Designing an antibody Fv against DivIB

The target is the POTRA domain of cell division protein DivIB from Streptococcus pyogenes serotype M2.

Target sequence: SKKKEFSVRGNHQTNLDELIKASKVKASDYWLTLLISPGQYERPILRTIPWVKSVHLSYHFPNHFLFNVIEF

Starting Fv, numbered sequentially along each chain: VH: QVQLQQSGPRLVRPSQTLSLTCAISGDSVSSTSSIWSWIRQSPSRGLEWLGRTVFLPNIPNKYAVSVESRITVNPDTSRNQFTLQLNSVTPEDTALYYCARIDFSDGPTTAFDYWGQGTLVTVSS VL: QSALTQPASVSGSPGQSITISCTGTSSDVGRYYFLHWYQQHPDKAPKVLLYEVSKRPSGVSSRFSGSKSGNTASLTISGLQAEDQADYHCQSVGRGMISVFGGGTKLTVL

In silico complex, binder last:
Amino acid sequence: SKKKEFSVRGNHQTNLDELIKASKVKASDYWLTLLISPGQYERPILRTIPWVKSVHLSYHFPNHFLFNVIEF
Amino acid sequence: QVQLQQSGPRLVRPSQTLSLTCAISGDSVSSTSSIWSWIRQSPSRGLEWLGRTVFLPNIPNKYAVSVESRITVNPDTSRNQFTLQLNSVTPEDTALYYCARIDFSDGPTTAFDYWGQGTLVTVSS
Amino acid sequence: QSALTQPASVSGSPGQSITISCTGTSSDVGRYYFLHWYQQHPDKAPKVLLYEVSKRPSGVSSRFSGSKSGNTASLTISGLQAEDQADYHCQSVGRGMISVFGGGTKLTVL
Repeated sequence: SKKKEFSVRGNHQTNLDELIKASKVKASDYWLTLLISPGQYERPILRTIPWVKSVHLSYHFPNHFLFNVIEF
Repeated sequence: QVQLQQSGPRLVRPSQTLSLTCAISGDSVSSTSSIWSWIRQSPSRGLEWLGRTVFLPNIPNKYAVSVESRITVNPDTSRNQFTLQLNSVTPEDTALYYCARIDFSDGPTTAFDYWGQGTLVTVSS
Repeated sequence: QSALTQPASVSGSPGQSITISCTGTSSDVGRYYFLHWYQQHPDKAPKVLLYEVSKRPSGVSSRFSGSKSGNTASLTISGLQAEDQADYHCQSVGRGMISVFGGGTKLTVL
């Protein structure tokens, strides 16, 4: 299967690598976990990056996951 | 090829528990890429998603708000099946019940690709 | 809370094109990142017809096409045939893979 690809939208201070690290997402995580339980990846971002007001992780066909960020 | 075979009683009295079974062949109920769901259909409400189970660490079942206080969906790995239990039924639970799968292993679809044959359950005294 | 609105019935003659609409709200459940269409013939389980608005599974005729504008998705059937007479259901899949179905549309081929 294809590798997971991540991107970010709406960021100004935060970059993708910081979001991936803060989310605690791992290469070994099941694809379905990201799809069905995005909150487990969103909450650690909110706890560790204070200028992120909200974040939503969404799936986009066929192998893409998007962090949609609103910053203060 | 995946096949979902339903079984269970077709007549249930009000206040009792409706119990249905969906036996799986061609896939495993413990697949980490599959979502196992129950859906019902009635003339007045059309198709109605009831809930689902997944075989993933620390991911609880999810149920429709309309039934969440009365519903349980349980996988059974030893029999490769999953069940629906709906407690305290009323005539409004009369419907054609389906089990169905979503498989995310090859990523192109989040639609229900395989359905059981359907079980018409009547709730009546 | 959230519901998908479809017309109760649609009719057309063989060879014509028809369109079935599916309108949601702007709630998270009604946002259409995963919107699917199912065809259901009498006494049969639904079968996926289109997924993610417009994508066709293997074996589905190109006569079936889909589109989306705002909160409304559309299923178009061109070159209508007798076997297209069936019920058609739209489905929205929201966060956490929570599904909502439309009320269904009965298509009659005249």

All structures and binding outcomes here are computed predictions, and none has been measured.

1. Is my colleague right that heavy-chain Thr32Tyr + light-chain Lys55Arg + light-chain Arg95His is predicted to bind more poorly than the starting template? Thr32 touches target Tyr30 and Lys55 target Phe61, while Arg95 meets target Pro38 and His56 and forms a salt bridge with target Glu42. Yes, predicted binding is weaker. The first two swaps keep their partners, but His95 only grazes target Pro38. Its shorter reach is a likely cause, though no swap is isolated.

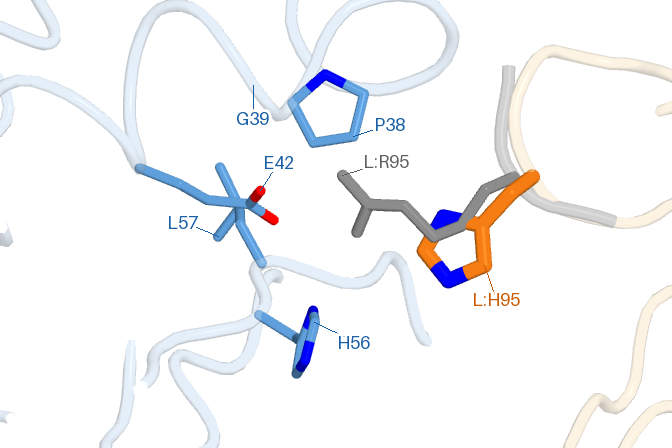
Light-chain Arg95His beside target Pro38, Gly39, Glu42, His56 and Leu57, with the old side chain gray, the new one orange and target residues blue. In every panel, a dashed line is a polar contact in that particular model; the description keeps to bonds found in a majority of the models.

2. Does modelled binding survive heavy-chain Phe104Pro intact? This CDR-H3 phenylalanine rests against target Trp31, Leu32, Leu35 and Tyr59. Yes, and it is predicted to improve, so this mutant becomes the template. Proline keeps the first three contacts, and its backbone hydrogen-bonds to target Tyr59. Heavy-chain Pro57 reaches target Tyr30, and heavy-chain Thr109 replaces light-chain Lys55 against target Phe61. Proline's restricted backbone may hold the loop in a shape that suits this hydrophobic patch.

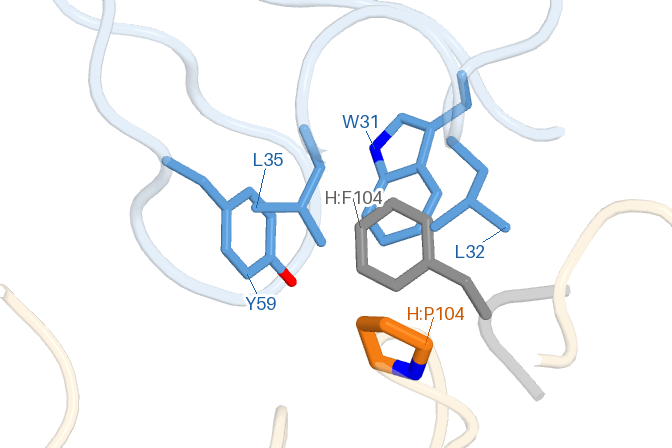
Heavy-chain Phe104Pro with target Trp31, Leu32, Leu35 and Tyr59.

3. What is the impact of light-chain Gly94Leu, at a CDR-L3 position with no lasting target contact? Predicted binding is essentially unaffected, and the template stays. Leucine finds no partner either, which probably explains why its bulk adds little.

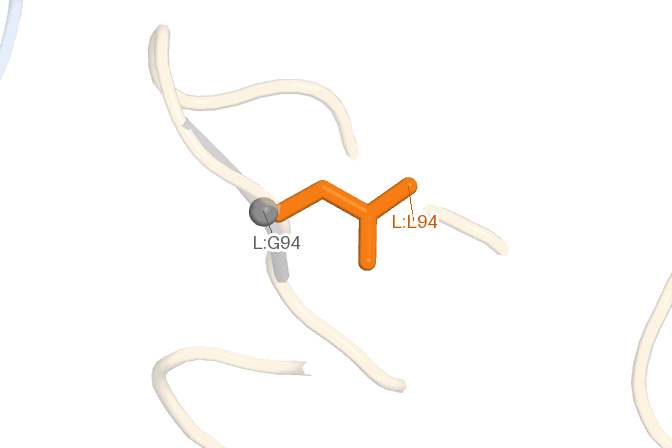
Light-chain Gly94Leu, with no target residue near enough to draw.

4. Does heavy-chain Thr32Asp + light-chain Arg31Lys + light-chain Arg95Tyr sacrifice computed binding strength? Thr32 touches target Tyr30, Arg31 has no regular partner, and Arg95 engages target Pro38 and Glu42. Probably yes, by prediction, so the mutant is dropped. Tyr95 keeps target Pro38 and hydrogen-bonds to the backbone of target Gly39, but the salt bridge goes. Lys31 sits near target Arg9, so repulsion between positive charges may also contribute.

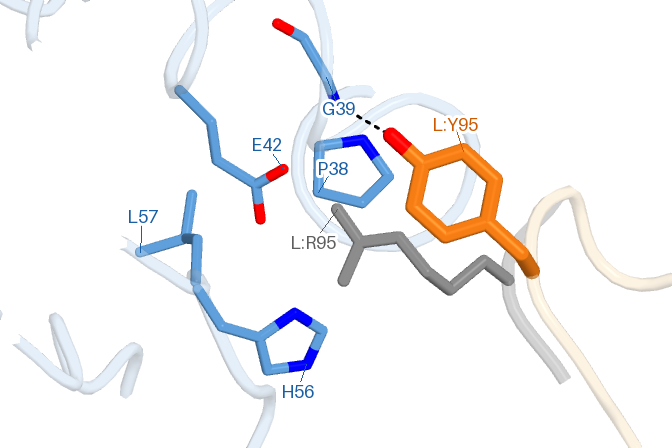
Light-chain Arg95Tyr with target Pro38, Gly39, Glu42, His56 and Leu57.

5. Is it true that light-chain Arg31Ser + Phe34Tyr + Gly94Pro + Arg95Tyr is expected to bind more poorly than the template? Only Phe34, against target Leu35 and Tyr59, and Arg95, against target Pro38 and Glu42, make consistent contacts beforehand. Yes, modelled binding is weaker. Tyr95 hydrogen-bonds to target Gly39 and Glu42, while Tyr34 bonds to the backbone of target Tyr59 but leaves Leu35. Heavy-chain Thr109 also loses target Phe61. Lost packing, or strain from Pro94, may outweigh the new bonds.

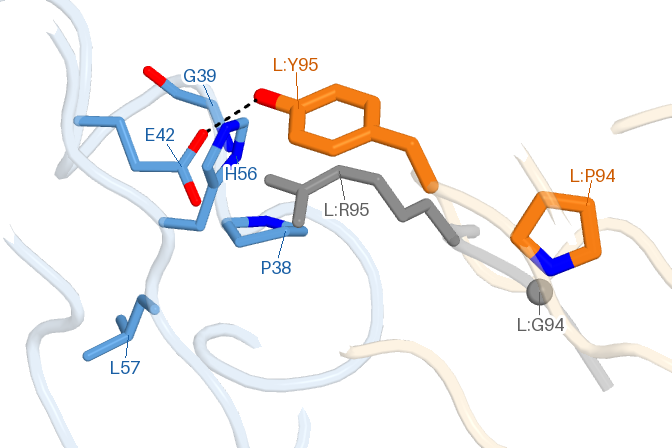
Light-chain Arg95Tyr + Gly94Pro with target Pro38, Gly39, Glu42, His56 and Leu57.

6. Does computed binding survive heavy-chain Ile59Val, which trims a CDR-H2 side chain lying against target Ile36? No, it is predicted to weaken, and isoleucine stays. Valine still meets target Ile36, but heavy-chain Thr109 loses target Phe61 and light-chain Phe34 loses target Tyr59. The smaller side chain may let the Fv settle differently.

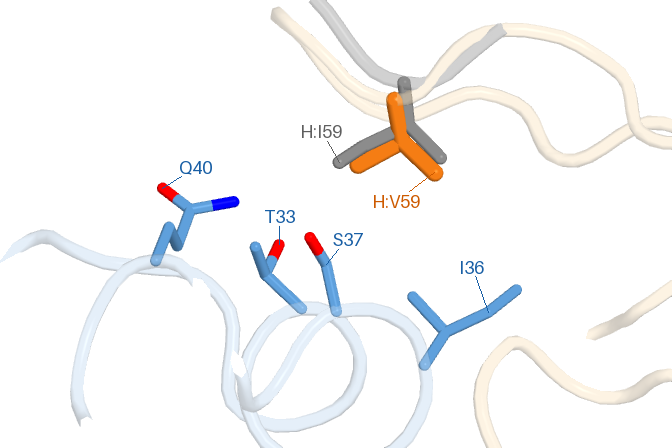
Heavy-chain Ile59Val with target Thr33, Ile36, Ser37 and Gln40.

7. How does heavy-chain Arg52Phe affect predicted binding, given that this CDR-H2 arginine leans on target Ile36? Computed strength probably decreases, so the template stands. Phenylalanine keeps the contact, and heavy-chain Lys62 gains a hydrogen bond to the backbone of target Ile36. However, light-chain Gly96 loses its bond to that backbone and light-chain Phe34 leaves target Leu35, perhaps an unfavorable trade in this template.

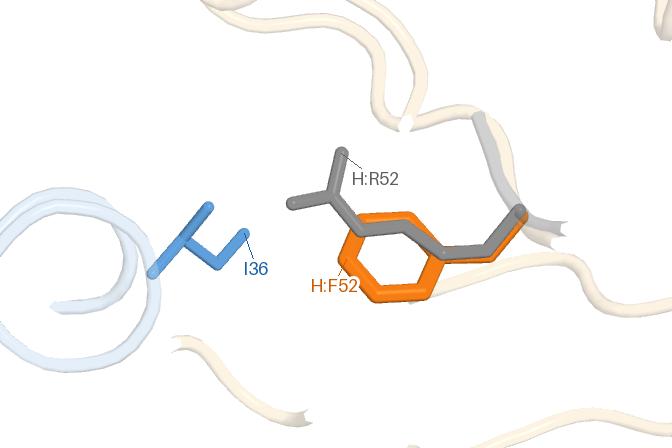
Heavy-chain Arg52Phe with target Ile36.

8. Does heavy-chain Arg52Phe + light-chain Arg31Lys + light-chain Arg95Tyr cost modelled binding strength? Arg52 touches target Ile36, Arg31 has no stable contact, and Arg95 meets target Pro38 and Glu42. Yes, predicted strength is probably reduced. Tyr95 lies against both of the arginine's partners and hydrogen-bonds to target Gly39 and Glu42. The light-chain losses seen with Arg52Phe alone recur and may offset those gains.

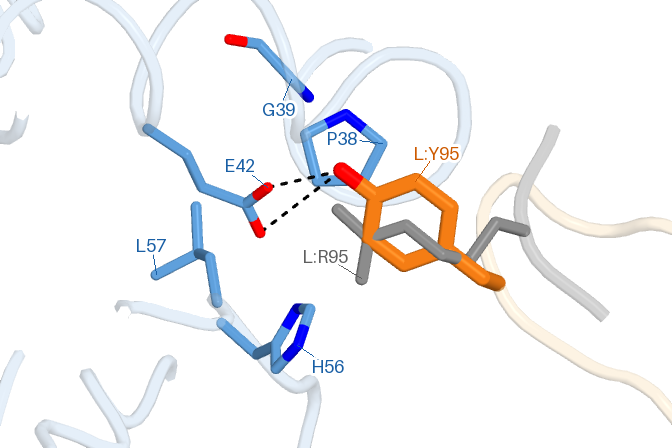
Light-chain Arg95Tyr beside target Pro38, Gly39, Glu42, His56 and Leu57.

9. Would you agree that heavy-chain Arg52Tyr + light-chain Phe34Trp + light-chain Glu52Ile + light-chain Arg95Lys has poorer predicted binding than the template? On the target, the old residues respectively touch Ile36, Leu35 with Tyr59, Phe61 faintly, and Pro38 with Glu42. Yes, it is expected to bind less well. Trp34 keeps its partners, but Tyr52 only brushes target Ile36 and Ile52 holds nothing. Lys95 retains the salt bridge without target Pro38, suggesting that charge pairing cannot make up for lost packing.

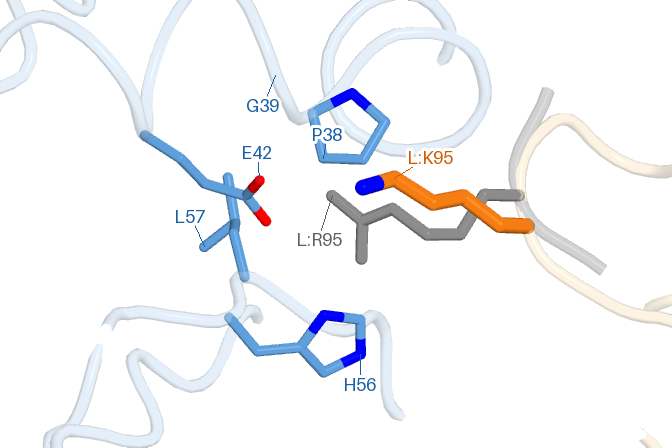
Light-chain Arg95Lys with target Pro38, Gly39, Glu42, His56 and Leu57.

10. Does modelled binding survive heavy-chain Thr32Asp + heavy-chain Gly107Thr + light-chain Arg95Tyr? Thr32 touches target Tyr30, Gly107 in CDR-H3 grazes target Phe61, and Arg95 engages target Pro38 and Glu42. Yes, predicted binding is about the same, and the template is kept. Thr107 settles against target Phe61 as heavy-chain Thr109 leaves it, and Tyr95 bonds to target Gly39 and Glu42. Light-chain Arg31 approaches the like-charged target Arg9, so gains and penalties may cancel.

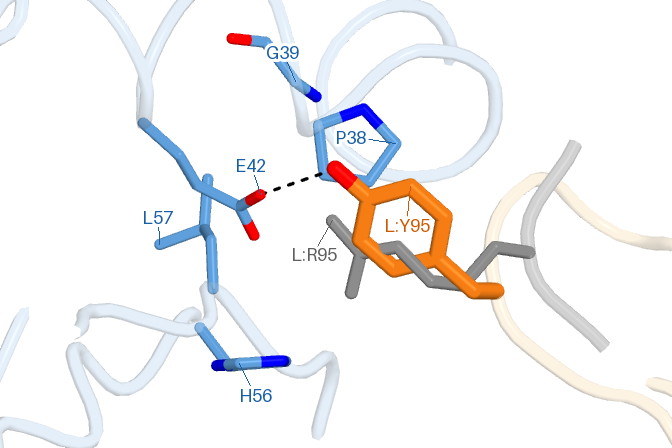
Light-chain Arg95Tyr near target Pro38, Gly39, Glu42, His56 and Leu57.

11. What is the impact of heavy-chain Ser33Ala + heavy-chain Pro104Leu + heavy-chain Ser105Gly + light-chain Arg95Ser? Ser33 skims target Leu32, and Pro104 engages target Trp31, Leu32, Leu35 and Tyr59. Ser105 meets target Lys2 and Trp31, and Arg95 target Pro38 and Glu42. Predicted strength falls steeply. Leu104 keeps only the two target leucines, Gly105 loses both partners, and Ser95 hardly reaches target Pro38. Loosening CDR-H3 and CDR-L3 together probably accounts for the size of the drop.

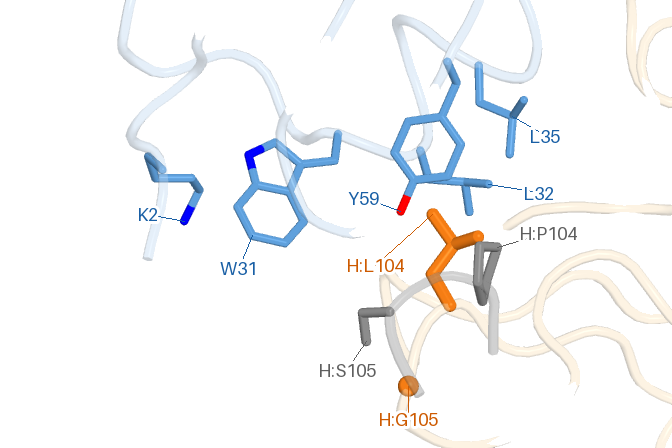
Heavy-chain Pro104Leu + Ser105Gly with target Lys2, Trp31, Leu32, Leu35 and Tyr59.

12. Does heavy-chain Ser34His + heavy-chain Gly107Thr + light-chain Lys55Asn + light-chain Arg95Tyr sacrifice computed strength? Ser34 grazes target Leu32 and Gly107 target Phe61, Lys55 now lacks a regular partner, and Arg95 holds target Pro38 and Glu42. No, predicted strength improves, and all four swaps enter the template. Thr107 rests on target Phe61, while Tyr95 covers target Pro38 and hydrogen-bonds to target Glu42 and the Gly39 backbone. Mutant 10 shares these two swaps without a gain, so His34, Asn55 or keeping heavy-chain Thr32 may matter. Their direct contacts do not show how.

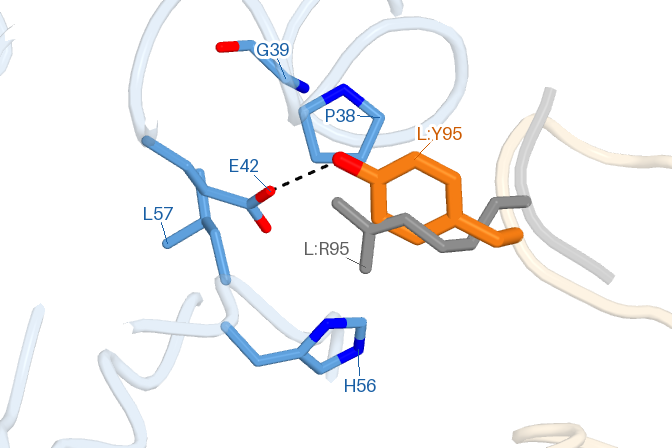
Light-chain Arg95Tyr with target Pro38, Gly39, Glu42, His56 and Leu57.

13. Is my colleague right that heavy-chain Arg52Leu + heavy-chain Leu56Trp + light-chain Gly96Met + light-chain Met97Trp is expected to bind more poorly than the new template? Arg52 and, faintly, Gly96 touch target Ile36. Leu56 covers target Tyr30, Leu32 and Thr33, and Met97 target Leu35 and Ile36. Yes, predicted binding is far weaker. The Fv cannot be placed reliably, so its new contacts are unknown. Three enlarged side chains may crowd the target helix.

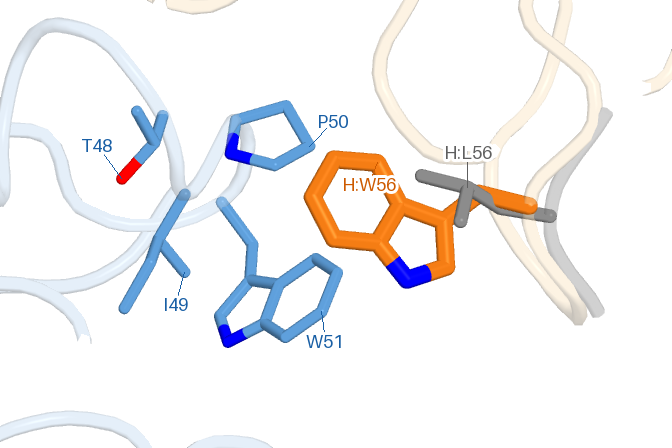
Heavy-chain Leu56Trp, with the old binder laid onto the new pose, near target Thr48, Ile49, Pro50 and Trp51.

14. Does computed binding survive heavy-chain Ser31Asp + heavy-chain Arg52Phe + light-chain Arg31Lys intact? Of the old residues, only Arg52 has a consistent partner, target Ile36. Yes, and it is predicted to improve slightly, making this mutant the template. Phe52 keeps that contact, heavy-chain Lys62 bonds to the backbone of target Ile36, and heavy-chain Ile59 and Pro104 pick up target Thr33 and Leu32 respectively. Asp31 and Lys31 find no lasting partners. Since Arg52Phe alone probably hurts in mutant 7, the gain may depend on the changed template or the accompanying swaps.

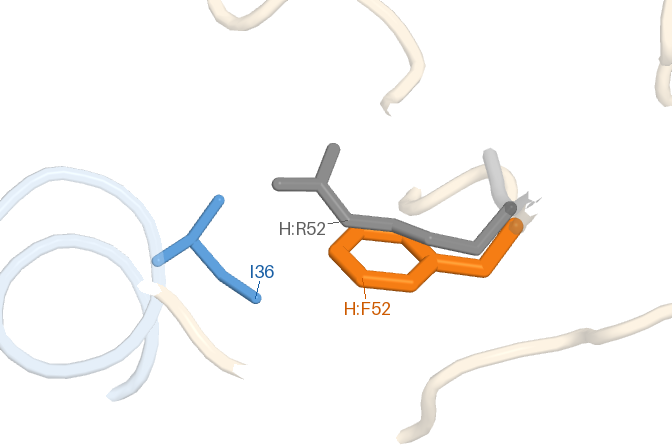
Heavy-chain Arg52Phe beside target Ile36.

Mutant 14 is the best design overall, with a confidently modelled interface and far better predicted binding than the start. It carries heavy-chain Ser31Asp + Ser34His + Arg52Phe + Phe104Pro + Gly107Thr and light-chain Arg31Lys + Lys55Asn + Arg95Tyr.

Final Fv: VH: QVQLQQSGPRLVRPSQTLSLTCAISGDSVSDTSHIWSWIRQSPSRGLEWLGFTVFLPNIPNKYAVSVESRITVNPDTSRNQFTLQLNSVTPEDTALYYCARIDPSDTPTTAFDYWGQGTLVTVSS VL: QSALTQPASVSGSPGQSITISCTGTSSDVGKYYFLHWYQQHPDKAPKVLLYEVSNRPSGVSSRFSGSKSGNTASLTISGLQAEDQADYHCQSVGYGMISVFGGGTKLTVL

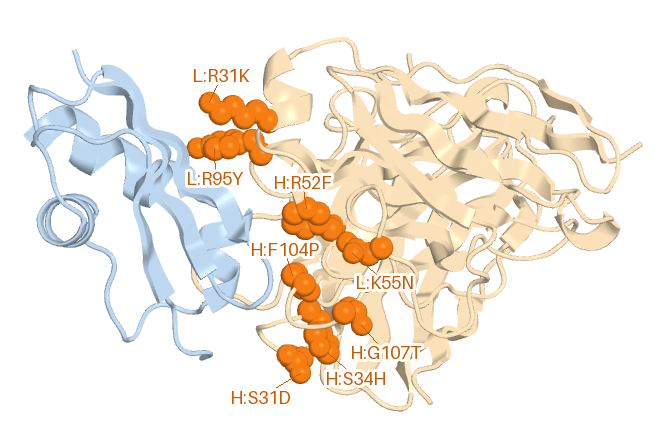
The whole final complex, with the target pale blue, the binder pale orange and side chains that differ from the start as orange spheres.

What does this target want from a binder? The predictions favor a close, largely hydrophobic fit around target Tyr30 to Ile36, supplied by heavy-chain Ile35, Phe52, Val54, Leu56, Pro57 and Ile59 and light-chain Met97. Single swaps give the clearest preferences: proline over phenylalanine at heavy-chain 104, where the backbone bonds to target Tyr59, and isoleucine over valine at heavy-chain 59. Light-chain Phe34 also covers target Tyr59, and heavy-chain Thr107 and Thr109 meet target Phe61. At light-chain 95, the predictions favor a side chain that reaches both target Pro38 and Glu42, as arginine or tyrosine can.

The predictions argue against short residues at light-chain 95, giving up heavy-chain Pro104 and Ser105 together, and adding several bulky residues around the target helix, though each of these warnings comes from combined swaps.